# Designing a minibinder against a ribonuclease P protein

The target is the protein component of ribonuclease P from an unclassified member of the Actinomycetota.

Target sequence: MKARDMMQTIKASADIDSLFSKGQRGTSRRVLVLGLPTPEARDCGTGRVLFVAGKKLGNAVLRNRCKRVLRAACSRLGGPWPGFDVALVSRAGLADAPSSDVDRDVLEALRKAEILQ

The binder is a helical miniprotein of 75 residues, which starts as: EIEISPEEFLSLVIPAVYPEEIDSAKELVRKMGSKQIQNLIDFYKKQKEKEKSEVMIDFYDDAIEILEEVKKERQ

The target's site combines hydrophobic residues (Ile16 and Phe20 on a helix, Leu50 and Val52 on a strand) with basic ones, including Lys11, Lys55, Arg63, Lys67, Arg68 and Arg71.

All structures and binding effects here are computed, and none is measured. Mutations are always in the binder, and each mutant is compared with the baseline, the best design so far.

## 1. What does valine 17 to serine do?

Predicted affinity increases, and this mutant becomes the baseline. In a binder loop, valine rests against the target's Lys67 and Arg68. Serine gives up the packing on Arg68 but keeps the backbone hydrogen bond to it and the Lys67 contact. A small polar side chain may suit these charged surroundings better.

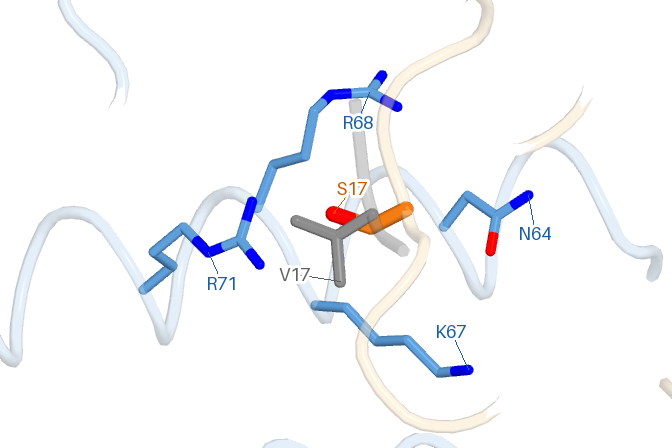
Valine 17 to serine near target Lys67 and Arg68, with the old side chain gray, the new one orange and target residues blue. Each close-up shows one of several predicted models, with close polar atoms joined by dashes; the description keeps to bonds found in a majority of the models.

## 2. What happens with serine 17 to threonine, methionine 56 to tyrosine and aspartate 61 to glutamate?

The predicted loss is large, so the baseline stays. Beforehand, binder Ser17 meets target Lys67 and Arg68, Met56 meets target Ser13 and Ile16, and Asp61 meets target Lys55. The mutant cannot be placed reliably, and no single mutation can be blamed.

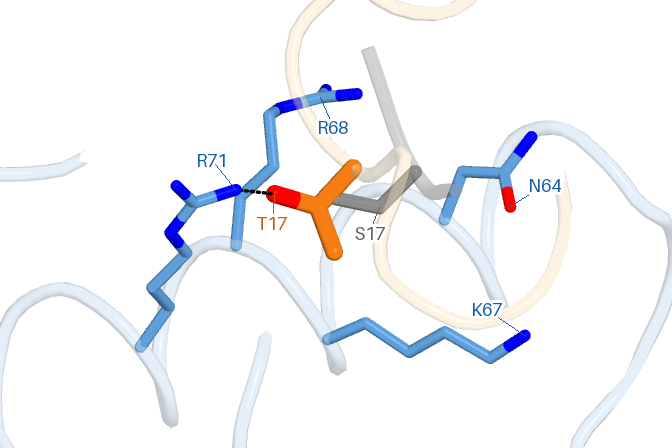
Serine 17 to threonine beside target Asn64, Lys67, Arg68 and Arg71.

## 3. How does aspartate 58 to glutamine fare?

It brings a predicted loss and is dropped. On binder helix 4, either side chain touches the target's Lys55 and hydrogen-bonds to its backbone. Glutamine also reaches target Gly54, and binder Glu65 gains a salt bridge to target Arg63. Removing a negative charge beside a lysine may outweigh these additions.

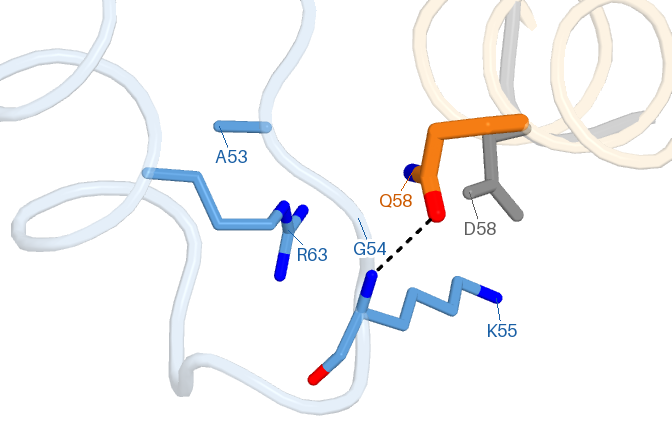
Aspartate 58 to glutamine with target Gly54, Lys55 and Arg63.

## 4. What does serine 17 to threonine do alone?

Predicted affinity decreases, so serine stays. Threonine preserves the contacts with target Lys67 and Arg68 and adds a hydrogen bond to target Arg71, so contacts do not explain the result. Like valine, it branches close to the backbone, which this loop may accommodate poorly.

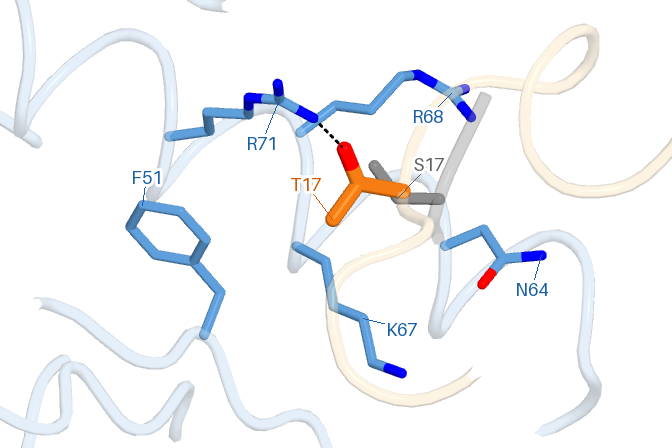
Serine 17 to threonine among target Phe51, Lys67, Arg68 and Arg71.

## 5. What follows from glutamate 21 to aspartate?

Predicted affinity is about the same, and glutamate is retained. The shorter acid on binder helix 2 keeps the salt bridge to target Arg4 but loses that to Arg71. Elsewhere, binder Glu54 pairs with target Lys56, while binder Asp62 parts from target Lys67. These exchanges may roughly cancel.

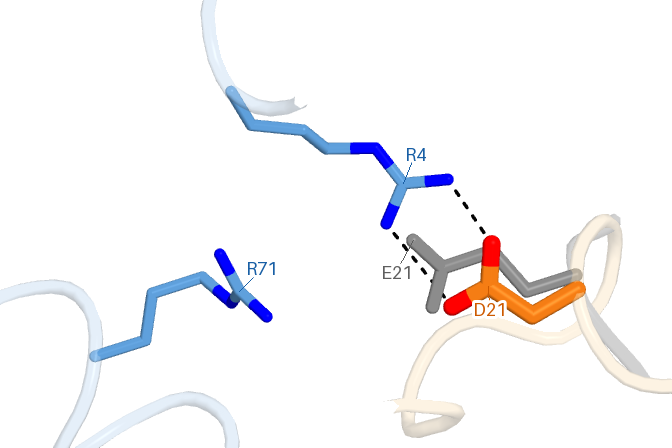
Glutamate 21 to aspartate with target Arg4 and Arg71.

## 6. How do isoleucine 14 to tyrosine, glutamate 20 to isoleucine and valine 55 to alanine fare?

Together they cause a large predicted loss and are discarded. In the baseline, Ile14 touches target Ile16, Glu20 touches target Lys2 and pairs with Arg4, and Val55 covers target Phe20 and Val52. The mutant has no dependable modelled arrangement. Disturbed hydrophobic packing and the missing charge could each contribute.

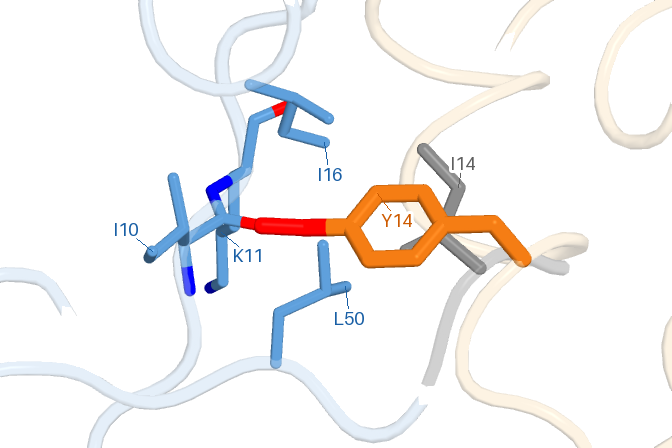
Isoleucine 14 to tyrosine near target Lys11, Ile16 and Leu50.

## 7. What about serine 11 to glutamine, serine 17 to arginine and aspartate 61 to glutamine?

Predicted affinity decreases sharply, leaving the baseline unchanged. Binder Ser11 originally contacts target Lys11, Ser17 contacts target Lys67 and Arg68, and Asp61 contacts target Lys55. The new contacts are too uncertain to read. Adding a positive charge and removing a negative one plausibly suits this basic surface badly.

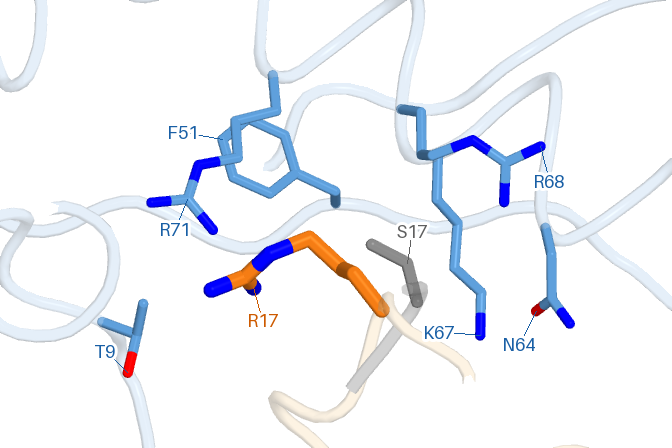
Serine 17 to arginine beside target Lys67, Arg68 and Arg71.

## 8. What is the effect of methionine 56 to leucine?

The result is a predicted gain, and leucine joins the baseline. From binder helix 4, either residue lies against the target's Ser13 and Ile16. Leucine is less flexible and may settle there at lower cost. A salt bridge also appears between binder Glu54 and target Lys56.

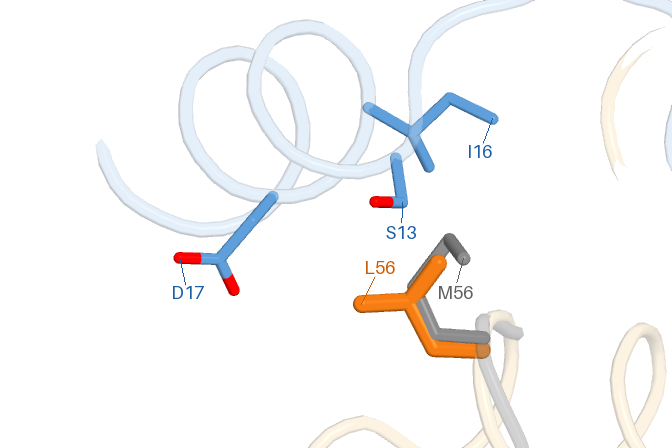
Methionine 56 to leucine with target Ser13, Ile16 and Asp17.

## 9. What happens with alanine 16 to glutamine, proline 19 to glutamate and glutamate 21 to tryptophan?

A large predicted loss rules this mutant out. Binder Ala16 only grazes target Asn64 and Lys67, Pro19 brushes target Arg68, and Glu21 pairs with target Arg71. No trustworthy placement emerges after the mutations. They may reshape the binder's loop and the start of helix 2, but their effects cannot be separated.

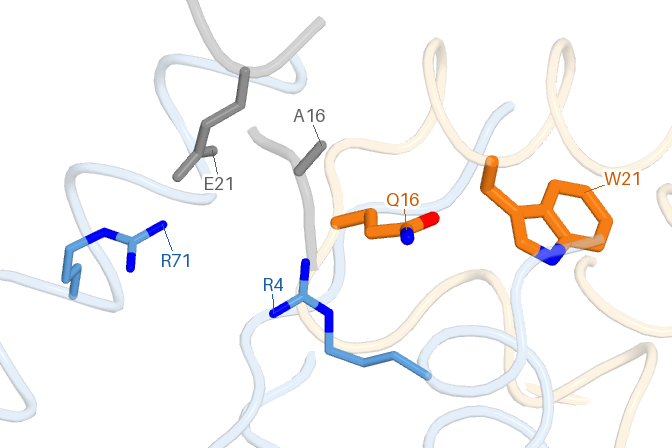
Alanine 16 to glutamine and glutamate 21 to tryptophan, with target Arg4 and Arg71.

## 10. What does aspartate 62 to serine do?

Predicted affinity decreases, and aspartate stays. From binder helix 4 it forms salt bridges with the target's Arg63 and Lys67, whereas serine makes no lasting contact. The position appears to need a negative charge that reaches these basic side chains.

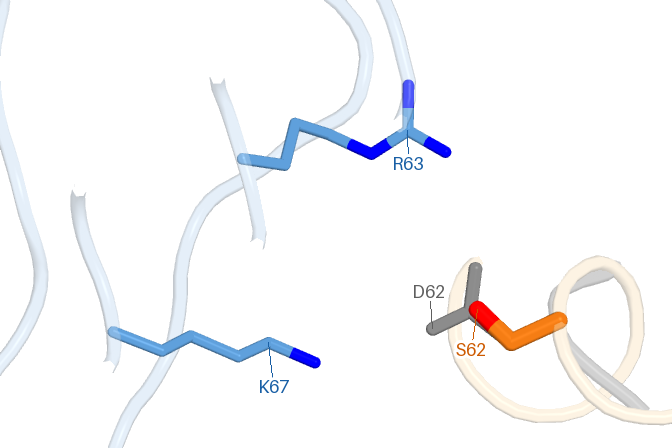
Aspartate 62 to serine beside target Arg63 and Lys67.

## 11. How do serine 11 to glutamate, serine 53 to asparagine and aspartate 61 to lysine fare?

The combination gives a predicted loss and is set aside. Binder Glu11 turns a faint contact with target Lys11 into packing, and Asn53 gains a hydrogen bond to target Asp17. Lys61 still touches target Lys55, but the salt bridge passes to binder Asp62. Binder Pro15 and Glu54 lose contact with target Lys11 and Lys56, respectively. This mutant alone cannot show which mutation is responsible.

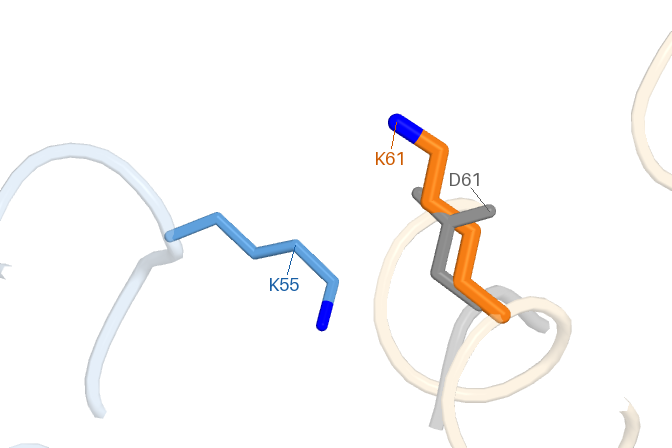
Aspartate 61 to lysine next to target Lys55.

## 12. What does aspartate 61 to lysine do alone?

Predicted affinity decreases, so the baseline holds. Packing on target Lys55 persists, and the salt bridge again shifts to binder Asp62. Repulsion between the neighbouring lysines is a likely cause, and could also account for the previous mutant's result.

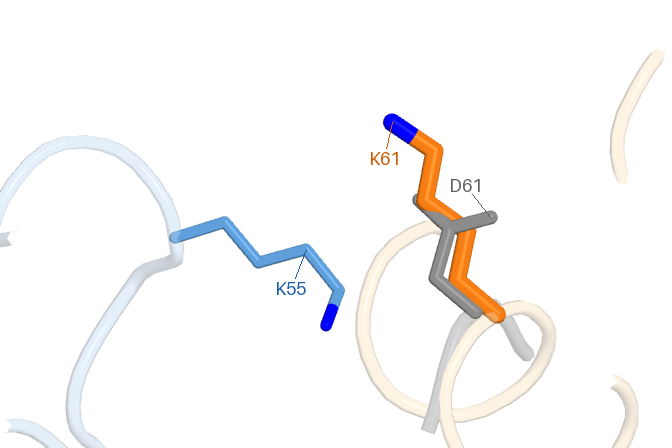
Aspartate 61 to lysine, shown with the target's Lys55.

## 13. What about isoleucine 14 to valine, lysine 48 to alanine and serine 53 to asparagine?

There is essentially no predicted change, and none of these is carried forward here. On binder helix 1, Val14 keeps contact with target Ile16 but loses Lys11. Binder position 48 has no stable target contact either way. Ser53 skims target Asp17, and Asn53 also skims target Ile16 and Phe20. Binder Glu54 loses its salt bridge to target Lys56.

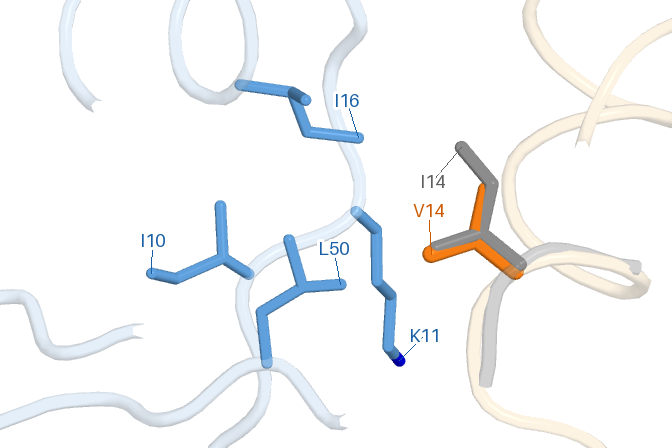
Isoleucine 14 to valine near target Lys11, Ile16 and Leu50.

## 14. What is the effect of tyrosine 18 to isoleucine?

Predicted affinity decreases greatly, and tyrosine is kept. This binder loop residue lies against the target's Arg4, Arg68 and Arg71. Isoleucine reaches only Arg68, and binder Ser17 loses its backbone hydrogen bond to that arginine. An aromatic ring can stack with arginine's flat, charged end, which may be what isoleucine cannot replace.

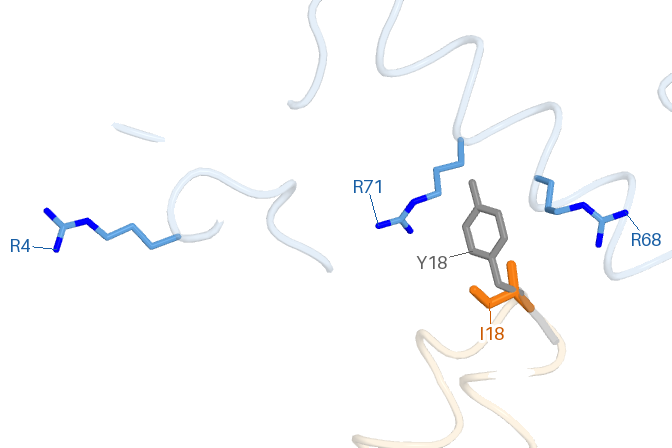
Tyrosine 18 to isoleucine among target Arg4, Arg68 and Arg71.

## 15. What happens with serine 11 to glutamate, isoleucine 14 to valine and serine 53 to asparagine?

They yield a predicted gain, and all three enter the baseline. Binder Glu11 rests on target Lys11 and Ala12, where serine only brushed Lys11. Val14 and Asn53 behave as in mutant 13. Binder Leu56 now reaches target Asp17 and binder Asp62 pairs with target Lys55, while binder Glu21 and Asp61 lose their salt bridges to target Arg71 and Lys55.

An acid near target Lys11 may help, but mutant 13 also differs at position 48, so the comparison does not isolate Glu11.

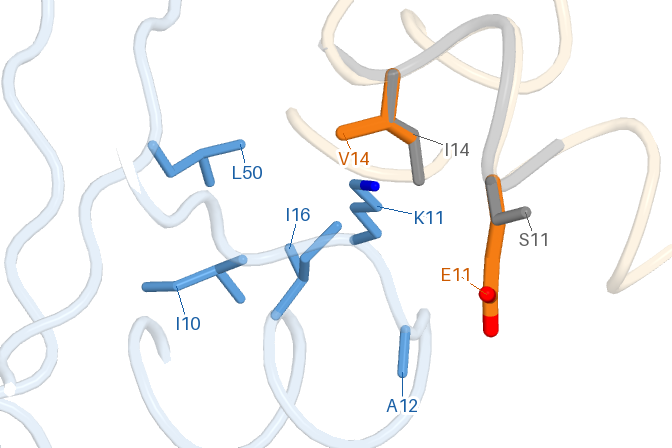
Isoleucine 14 to valine and serine 11 to glutamate, with target Lys11, Ala12 and Ile16.

## 16. How does glutamine 36 to histidine fare?

Predicted affinity holds about level, and glutamine stays. Neither side chain, on binder helix 3, keeps contact with the target, which probably explains the indifference.

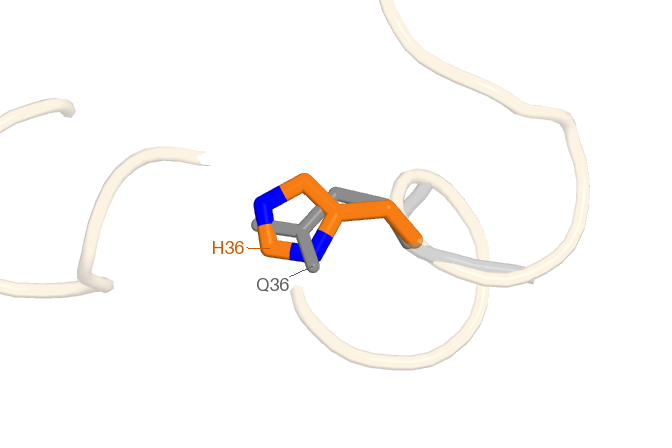
Glutamine 36 to histidine, with no target residue close enough to draw.

## What the target wants from a binder

The best design is mutant 15, with a large predicted gain over the start and a confidently modelled interface. It carries serine 11 to glutamate, isoleucine 14 to valine, valine 17 to serine, serine 53 to asparagine and methionine 56 to leucine.

Final sequence: EIEISPEEFLELVVPASYPEEIDSAKELVRKMGSKQIQNLIDFYKKQKEKEKNEVLIDFYDDAIEILEEVKKERQ

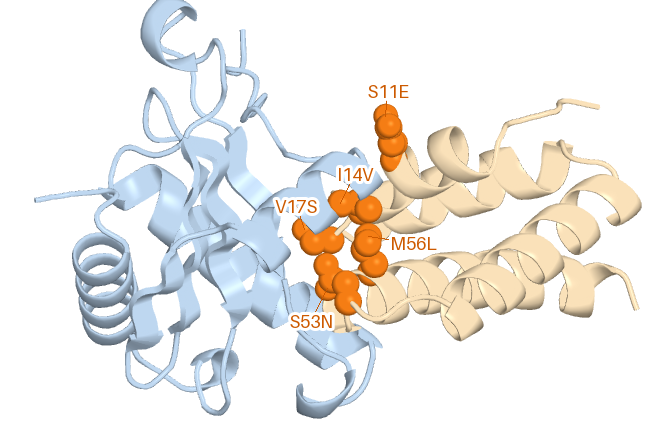
The final complex, with the target pale blue, the binder pale orange and side chains that differ from the start as orange spheres.

In the binder's loop, the predictions favor a small, unbranched serine at 17 and an aromatic tyrosine at 18, facing target Lys67, Arg68 and Arg71. On helix 4 they favor aspartates at 58, 61 and 62, facing target Lys55, Arg63 and Lys67. Binder Glu11, beside target Lys11, fits this acidic pattern, though it is supported only in combination.

Binder Val14, Val55, Leu56 and Phe59 cover the target's hydrophobic Ile16, Phe20, Leu50 and Val52. Of these binder positions, only 56 is tested alone, with leucine favored over methionine.

The predictions argue against valine or threonine at binder position 17, isoleucine in place of the ring at 18, neutral replacements at 58 or 62, and a positive charge at 61. Added contacts do not by themselves bring a predicted gain: shape and charge appear to matter more.